The site on the sulfur carrier protein ThiS from Capsulimonas posed a problem of mixed chemistry. Hydrophobic strand residues lay among acidic side chains, two arginines stood nearby, and the chain ended in a methionine- and glycine-rich tail. An antibody Fv had to cover the greasy surface while satisfying the charges and exposed backbone around it. The structures and binding effects described here, however plausible, were computed and never measured.

The target sequence: MKIIVNGDERACDEGATIGSFLEGRNLPSKMVVVEYNGEILRRELYGETSLSEGDVLEIVQMMAGG

The starting Fv: VH: QVQLQESGPGLVKPSQTLSLSCTVSGGSISEKFVLWSWIRQYPGKGLEWIGYIIGKEQTEYNPSLKSRITISQHTSENQFSLKLNSVTVADTAVYYCARWQLEREGGSAIDIWGQGTMVTVSS VL: QSVLTQPPSASGSPGQSVTISCTGTSSNIGRGFYVSWYQHHPGKAPKLIISENSKRPSGVPDRFSGSKSGNTASLTVSGLQAEDEAEYYCSSYDIDYPIVFGGGTKLTVL

Predicted structure:
Amino acid sequence: MKIIVNGDERACDEGATIGSFLEGRNLPSKMVVVEYNGEILRRELYGETSLSEGDVLEIVQMMAGG
Amino acid sequence: QVQLQESGPGLVKPSQTLSLSCTVSGGSISEKFVLWSWIRQYPGKGLEWIGYIIGKEQTEYNPSLKSRITISQHTSENQFSLKLNSVTVADTAVYYCARWQLEREGGSAIDIWGQGTMVTVSS
Amino acid sequence: QSVLTQPPSASGSPGQSVTISCTGTSSNIGRGFYVSWYQHHPGKAPKLIISENSKRPSGVPDRFSGSKSGNTASLTVSGLQAEDEAEYYCSSYDIDYPIVFGGGTKLTVL
């Protein structure tokens, strides 16, 4: 299925959650802020928030490193 | 230009709750991708990060203080607050509120600090 | 105790250069996280002087410079002036704590 991440289309697996999507990209939940469809999502909800076709994510790393 | 000002009591008795507010002026508490933060400085010692809030309720707290902290946004007053429960003399410090801007030119950093407010915990 | 180690004091004469070190671990600076530096004059708000290891915010004089190598970041203040007398703090992200600070360095201008 396809979602929008930081303005770009990305493919993700069927049944993926925000938690599994972040794990697949090696992004620890404490290091990011996720805006899910216009709202900041609480970190405890990442593992139970299923992704759907056309979902819009903004993912910002808190301390970007080189 | 954005400014931050702490307010609250300067003296708190042991076992009570320390309550502080930070008023944001020249900007909005609802600014995207800002971690509204609390930091403290012990007398004659260094800085300790306390915690932050982003959005309505996404918080992160210093693990050593986590059980005693609540940070909240108060959007209608353009403020955010700190409550620290069950204080002891060890909580005596200067308390700063701060803006931690995630998407700034020059990288993520705390780019605005309040002037600080001294809080003494004493019987 | 602070996670990042700074010397407690440093000094120099007007016009000289001073370098302040900030040493971390593989959970913070050594993992590649950015280092920021803050200047704090007593009684005033702390001020960001270096972000992203080496970048100066607008309004910070170019005599302040930062660098990082391995686990250690450095702040260099060249052309020392009396107004540079202050406390200096480094900070970094940490995988176990969202943000950590150094213990601070009191810079004295002789």
């Amino acid at each position: 299925m396809k979602i929008i991440v930081n303005g770009d289309e990305r493919a993700c697996d069927e049944g993926a959650t925000i938690g599994s999507f972040l794990e697949g990209r090696n992004l620890p939940s404490k290091m990011v802020v996720v805006e899910y469809n216009g709202e900041i999502l609480r970190r405890e909800l990442y593992g139970e928030t299923s992704l759907s076709e056309g979902d819009v994510l903004e993912i910002v790393q808190m301390m970007a490193g080189g | 230009q954005v400014q931050l000002q702490e307010s609250g009591p300067g003296l708190v008795k042991p076992s009570q709750t320390l309550s502080l507010s930070c008023t944001v002026s020249g900007g909005s508490i609802s600014e995207k991708f800002v971690l509204w933060s609390w930091i403290r400085q012990y007398p004659g010692k260094g800085l300790e990060w306390i915690g932050y809030i982003i959005g309505k309720e996404q918080t992160e707290y210093n693990p050593s203080l986590k059980s005693r902290i609540t940070i909240s946004q108060h959007t209608s007053e353009n403020q955010f607050s700190l409550k620290l429960n069950s204080v002891t003399v060890a909580d005596t410090a200067v308390y700063y509120c701060a803006r931690w801007q995630l998407e700034r030119e020059g990288g993520s950093a705390i780019d605005i600090w309040g002037q600080g407010t001294m809080v003494t915990v004493s019987s | 105790q602070s996670v990042l180690t700074q010397p407690p004091s440093a000094s120099g004469s007007p016009g000289q250069s001073v370098t302040i070190s900030c040493t971390g671990t593989s959970s913070n600076i050594g993992r590649g996280f950015y280092v920021s530096w803050y200047q704090h004059h007593p009684g005033k708000a702390p001020k960001l002087i270096i972000s992203e290891n080496s970048k100066r915010p607008s309004g910070v004089p170019d005599r302040f410079s930062g660098s990082k190598s391995g686990n250690t970041a450095s702040l260099t203040v060249s052309g020392l002036q009396a107004e540079d007398e202050a406390e200096y703090y480094c900070s970094s992200y940490d995988i176990d704590y969202p943000i950590v600070f150094g213990g601070g360095t009191k810079l004295t201008v002789l």

Numbering runs sequentially along each chain, without an antibody numbering scheme. Binder residues are marked heavy or light, and each step began from the best design so far, the incumbent.

## Step 1: heavy 59 and 102

Heavy T59->I + heavy L102->F had a strongly unfavorable predicted effect on binding. Heavy L102, in CDR-H3, had packed against target V33, V60 and M62, while heavy T59 in CDR-H2 only grazed target R43. The variant could not be placed with confidence, so crowding by the phenyl ring remained a guess.

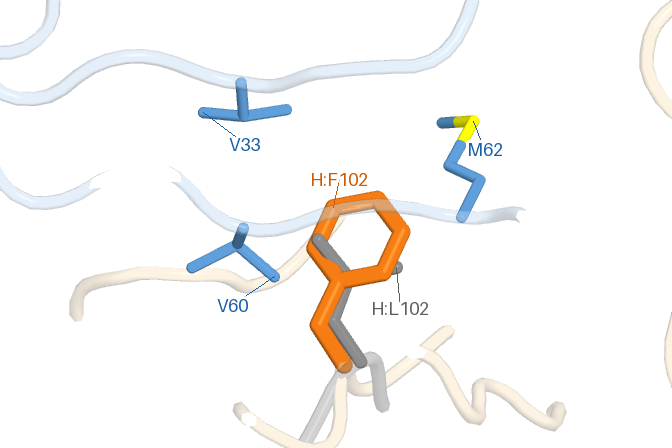
Heavy L102->F beside target V33, V60 and M62, with the old side chain gray, the new one orange and the target blue. Throughout, dashed lines are the polar contacts of just the one model drawn; a bond that most other predictions lack is treated as absent in the text.

## Step 2: heavy 102 and light 93

With heavy L102->T + light Y93->F, the interface was predicted to bind worse. The shorter, more polar threonine hardly reached target V60 and M62. In CDR-L3, phenylalanine still packed on target M62 and M63, but lost tyrosine's contact with M31 and its hydrogen bond to the K30 backbone. Either loss could have mattered.

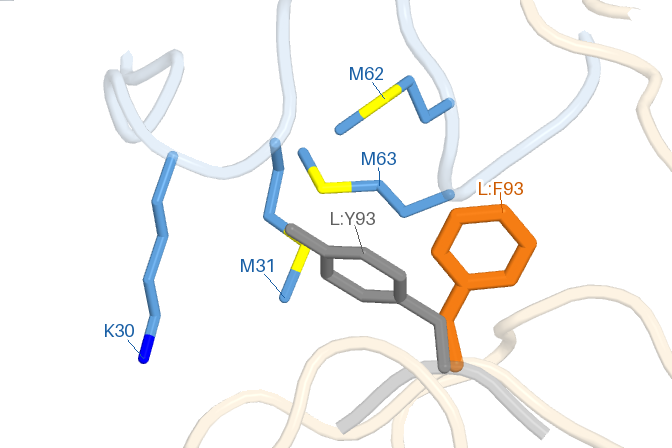
Light Y93->F with target K30, M31, M62 and M63.

## Step 3: light 32 and 34

Light G32->A + light Y34->Q left predicted binding about level with the incumbent, which stayed. In CDR-L1, glutamine traded the ring's packing on target A64 and G65 for a hydrogen bond to the A64 backbone, perhaps an even exchange. Alanine gave up only the glycine's glancing contact with the tail.

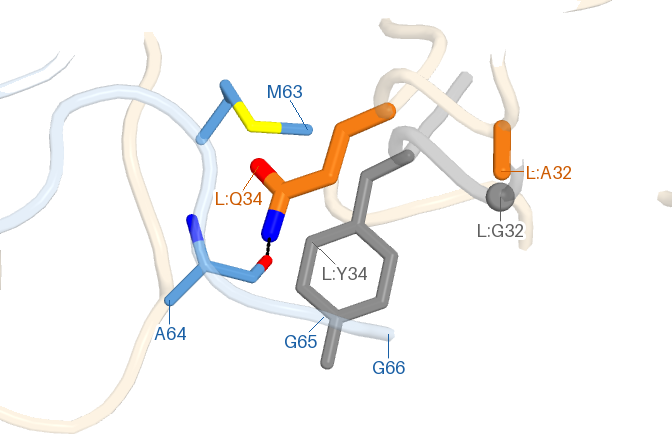
Light Y34->Q and light G32->A along target M63 to G66.

## Step 4: heavy 57 and 58

All told, heavy E57->Q + heavy Q58->L was predicted to bind more strongly, and became the incumbent. In CDR-H2, heavy Q57 added a hydrogen bond to its packing on target R42. Heavy L58 gave up a hydrogen bond to the target R43 backbone but still packed on I40 and R43, and heavy F33 also reached target I40. Leucine plausibly suited that isoleucine and the arginine's aliphatic stem, though neither change could claim the gain alone.

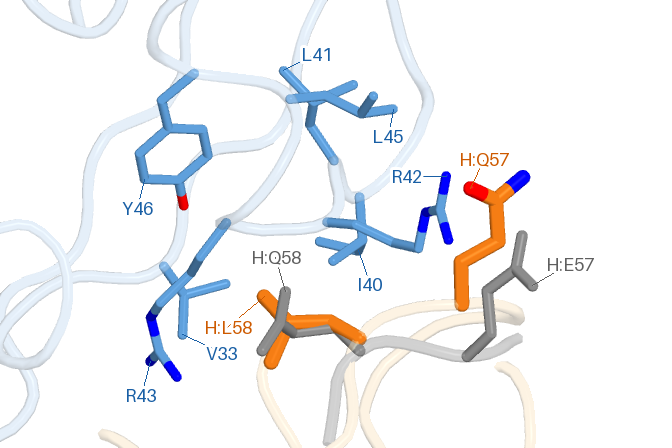
Heavy Q58->L and heavy E57->Q near target I40, R42 and R43.

## Step 5: heavy 57

Carrying heavy Q57->D, the Fv was probably a stronger binder, and the change was kept. The neutral hydrogen bond to target R42 became a salt bridge, with packing preserved. The original glutamate had the same charge yet formed no such bridge, which suggested that aspartate's shorter reach placed the carboxylate better.

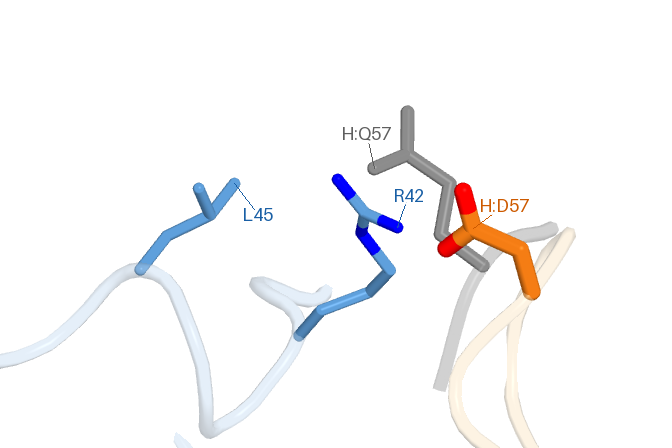
Heavy Q57->D with target R42 and L45.

## Step 6: heavy 102 and 104

The predicted effect of heavy L102->A + heavy R104->F was heavily unfavorable. Alanine retained only a faint touch on target V60, and phenylalanine found no partner where arginine had paired with target E58. Heavy S108 also lost its hydrogen bond to the target M62 backbone. CDR-H3 had apparently surrendered hydrophobic and electrostatic support together.

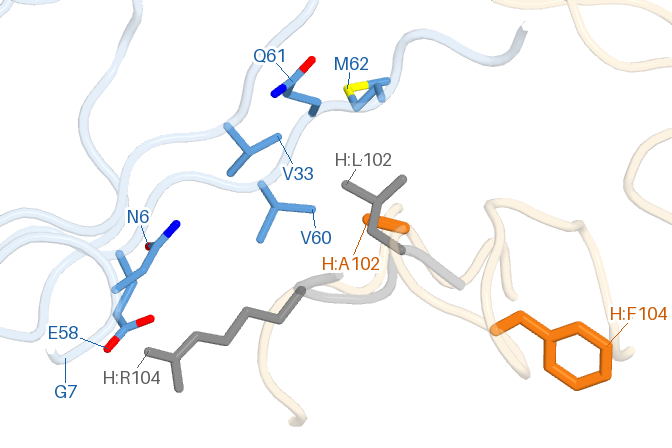
Heavy L102->A and heavy R104->F near target V33, E58, V60 and M62.

## Step 7: heavy 103 and light 57

For heavy E103->Y + light P57->A, the modelled interface bound better, and both changes were carried forward. Their own contacts did not explain it: heavy 103 only brushed target V60 before and after, and light 57, in CDR-L2, had no steady contact. Elsewhere, backbone hydrogen bonds appeared from heavy G107 to target Q61, light G32 to target G66, and light Y34 to target A64. The benefit may have come indirectly, through loop conformation.

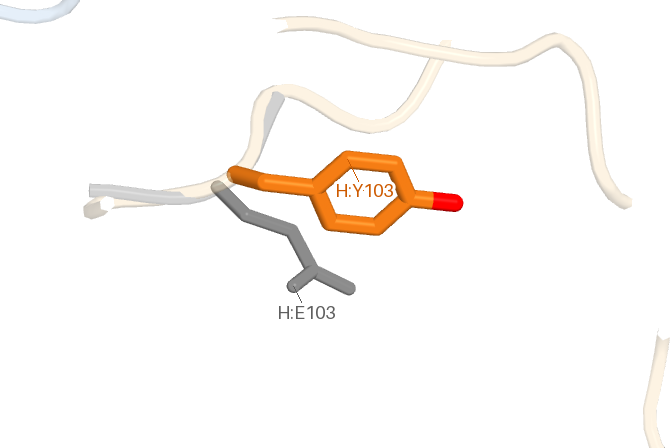
Heavy E103->Y, with no target residue close enough to draw.

## Step 8: heavy 29 and light 34

Heavy I29->V + light Y34->Q likely bound more loosely than the incumbent, by prediction. Heavy 29, in CDR-H1, stayed clear of the target. Light Y34 had by now lain along target A64, G65 and G66, whereas glutamine scarcely touched the tail, and the bonds from light G32 and N53 to target G66 disappeared. Glutamine had been tolerated in step 3, so perhaps the better-engaged tail had more to lose.

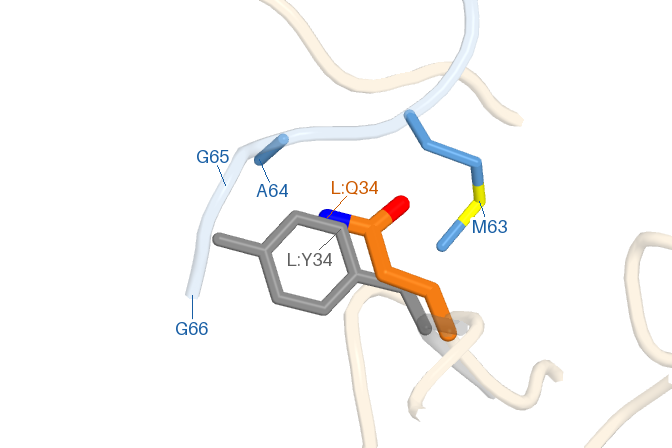
Light Y34->Q beside target M63 to G66.

## Step 9: heavy 100 and 106

Overall, heavy W100->V + heavy G106->V was predicted to bind far more weakly. Tryptophan had packed on target M62 and glycine had skimmed Q61 and A64, but neither valine made steady contact. The backbone bonds gained in step 7 vanished too. Losing a large ring and restricting a flexible position may both have unsettled CDR-H3.

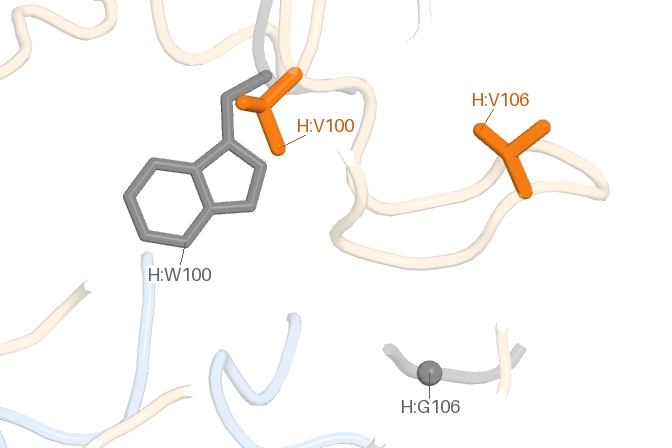
Heavy G106->V and heavy W100->V, with the old binder laid onto the new pose and no target residue close enough to draw.

## Step 10: heavy 58 and light 93

With heavy L58->Q + light Y93->L, the Fv was expected to be a weaker binder. Glutamine recovered its bond to the target R43 backbone but lost leucine's packing on I40 and R42. Light L93 packed on target M31, M62 and M63, without the bond tyrosine had been making to the M62 backbone. The result agreed with step 4 in suggesting that heavy 58 gained more from packing than from a polar contact.

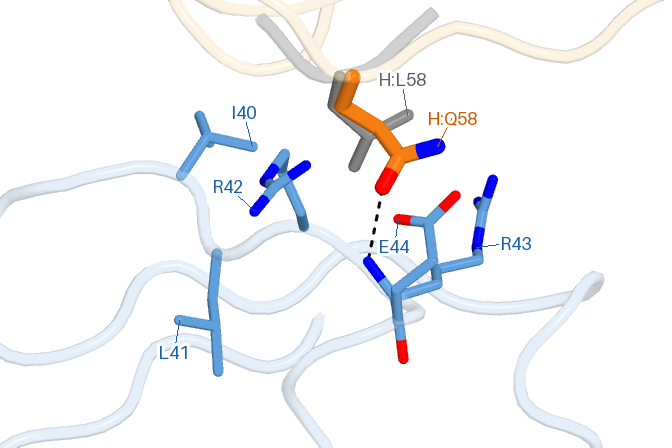
Heavy L58->Q with target I40 to E44.

## Step 11: light 34 and 93

Light Y34->R + light Y93->R had a sharply unfavorable computed effect. Light R34 only skirted the tail, and light R93 packed on target M31 and M63 but left M62, as did heavy L35 and W100. This stretch of the target offered no acidic side chain, so the new charges probably paid for desolvation with little return.

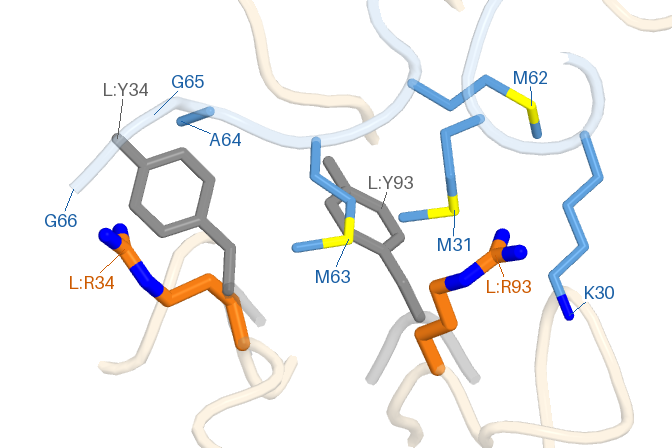
Light Y93->R and light Y34->R near target K30, M31 and M62 to G66.

## Step 12: heavy 106

For heavy G106->K, the interface was modelled as binding worse. Lysine made no steady contact where glycine had lightly touched target Q61 and A64, and bonds to the backbone of target Q61, A64 and G66 were lost. Since this change stood alone, it suggested that the loop needed glycine's small size or flexibility, consistent with step 9.

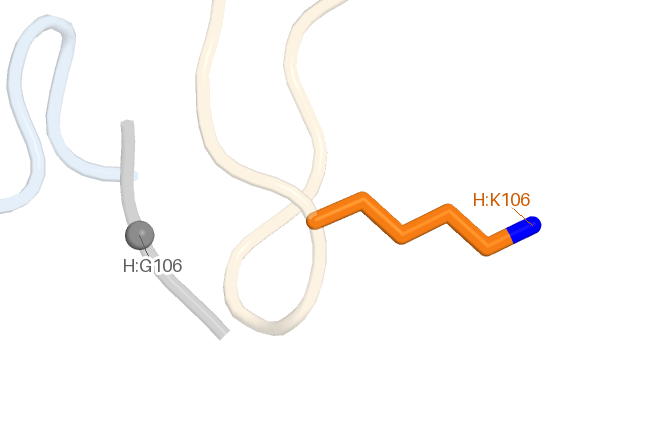
Heavy G106->K, with the old binder laid onto the new pose and no target residue near enough to show.

## Step 13: heavy 58 and 107

Heavy L58->H + heavy G107->V came out far looser than the incumbent in the prediction. Histidine looked well engaged, packing on target V33, I40 and R42 and hydrogen bonding to R43 and the L41 backbone, but heavy Y52 lost its own bond to target R43. Valine replaced glycine's backbone bond to target Q61 with packing on M62, from which heavy L35 and S108 disengaged. The new contacts seemed to come at their neighbors' expense.

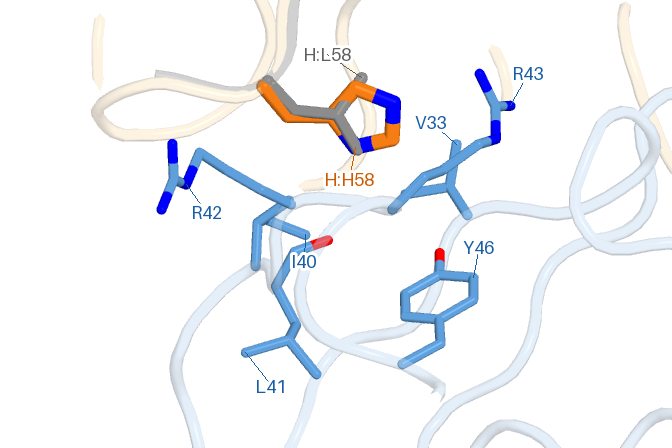
Heavy L58->H among target V33, I40, L41, R42 and R43.

## Step 14: heavy 33 and light 94

On balance, heavy F33->L + light D94->Y was predicted to bind much more weakly. The CDR-H1 phenylalanine had spanned target V33, E35, I40, E58 and V60, while leucine barely reached V60. Light 94 lost just a marginal contact with target M63. The missing ring was the likelier cause, although it was not isolated.

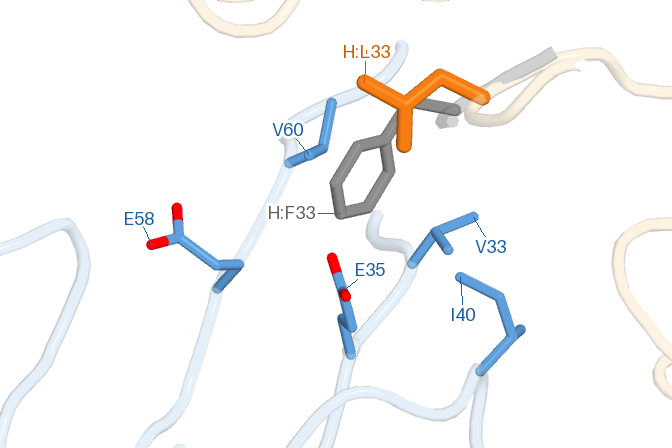
Heavy F33->L facing target V33, E35, I40, E58 and V60.

## Step 15: light 34 and 93

Carrying light Y34->E + light Y93->L, the Fv was predicted to bind much like the incumbent, which remained. Glutamate packed on target A64 and bonded to its backbone, and leucine lay against target M31, M62 and M63. Bonds to target G66 were lost, but heavy G107 and S108 gained backbone pairings with target M63 and M62, possibly compensating. Neither tyrosine therefore seemed indispensable.

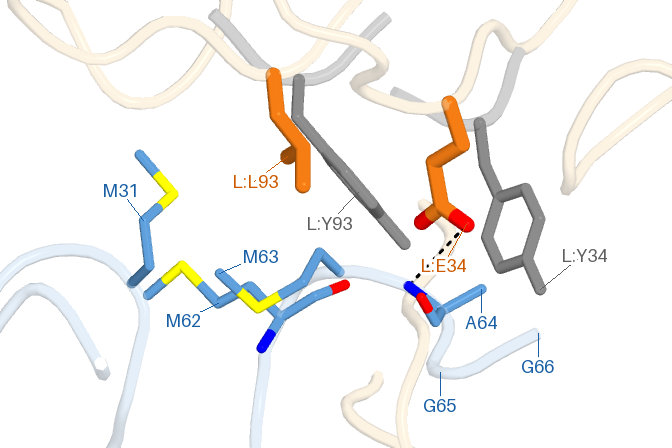
Light Y34->E and light Y93->L with target M31 and M62 to G66.

## Step 16: heavy 33 and 52

The predicted effect of heavy F33->N + heavy Y52->G was severely unfavorable. The changes removed both the ring covering the target's strands and the CDR-H2 tyrosine that bonded to target R43. No reliable binding geometry emerged, so the damage could not be apportioned.

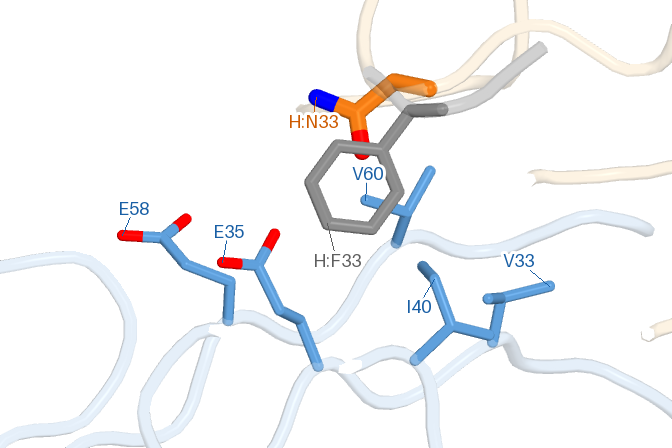
Heavy F33->N with target V33, E35, I40, E58 and V60.

## Step 17: heavy 107 and light 34

With heavy G107->M + light Y34->Q, the computed interface bound worse. Methionine packed on target M62 and M63, but glycine's backbone bond to Q61 was gone, as was the bond from heavy S108 to target M62. Glutamine packed only on target A64, and light G32 and N53 released target G66. As in step 13, added packing apparently failed to repay lost backbone bonds.

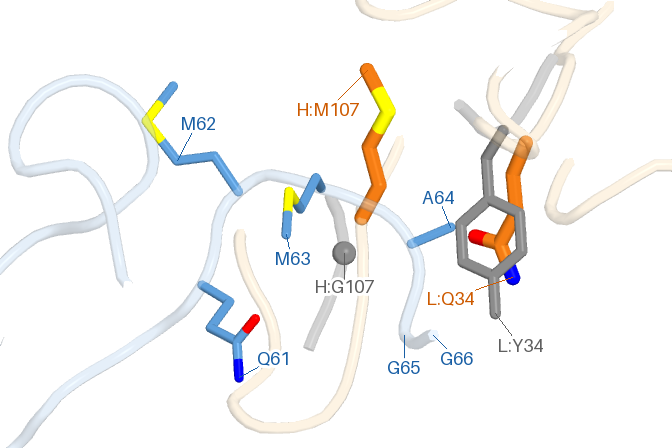
Light Y34->Q and heavy G107->M along target Q61 to G66.

## The final design

The best design came from step 7 and differed from the start by heavy E57->D + heavy Q58->L + heavy E103->Y + light P57->A. Its interface was modelled with confidence, and it was predicted to bind far better than the starting Fv.

The final sequence: VH: QVQLQESGPGLVKPSQTLSLSCTVSGGSISEKFVLWSWIRQYPGKGLEWIGYIIGKDLTEYNPSLKSRITISQHTSENQFSLKLNSVTVADTAVYYCARWQLYREGGSAIDIWGQGTMVTVSS VL: QSVLTQPPSASGSPGQSVTISCTGTSSNIGRGFYVSWYQHHPGKAPKLIISENSKRASGVPDRFSGSKSGNTASLTVSGLQAEDEAEYYCSSYDIDYPIVFGGGTKLTVL

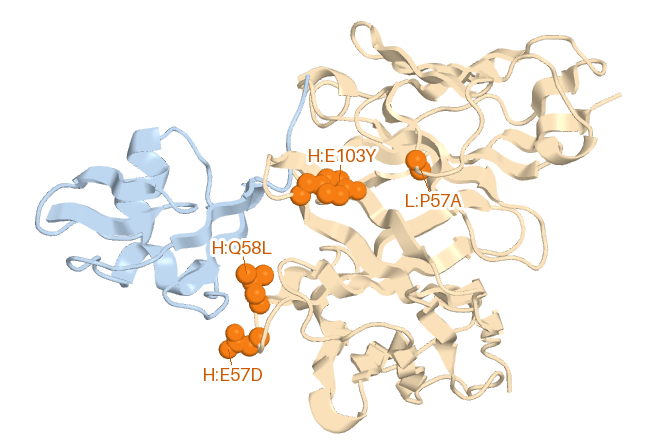
The final complex, with the target pale blue, the binder pale orange and side chains that differ from the start as orange spheres.

Although most changes were tested in pairs, the predictions favored a hydrophobic center: an aromatic ring at heavy 33 and leucine at heavy 102 over target V33 and V60, with heavy W100 against target M62. Around it they favored matched charges, with heavy K32 and R104 facing target E35 and E58, and heavy D57 and E60 facing target R42 and R43. Beside those arginines, leucine suited heavy 58, and heavy Y52 supplied a hydrogen bond.

The tail appeared to want backbone hydrogen bonds, glycines at heavy 106 and 107, and packing from light 34 and 93, where tyrosines served but glutamate and leucine together did about as well. The predictions argued against shrinking the central hydrophobic residues, adding bulk at those glycines, or setting a pair of arginines against the methionine-rich tail.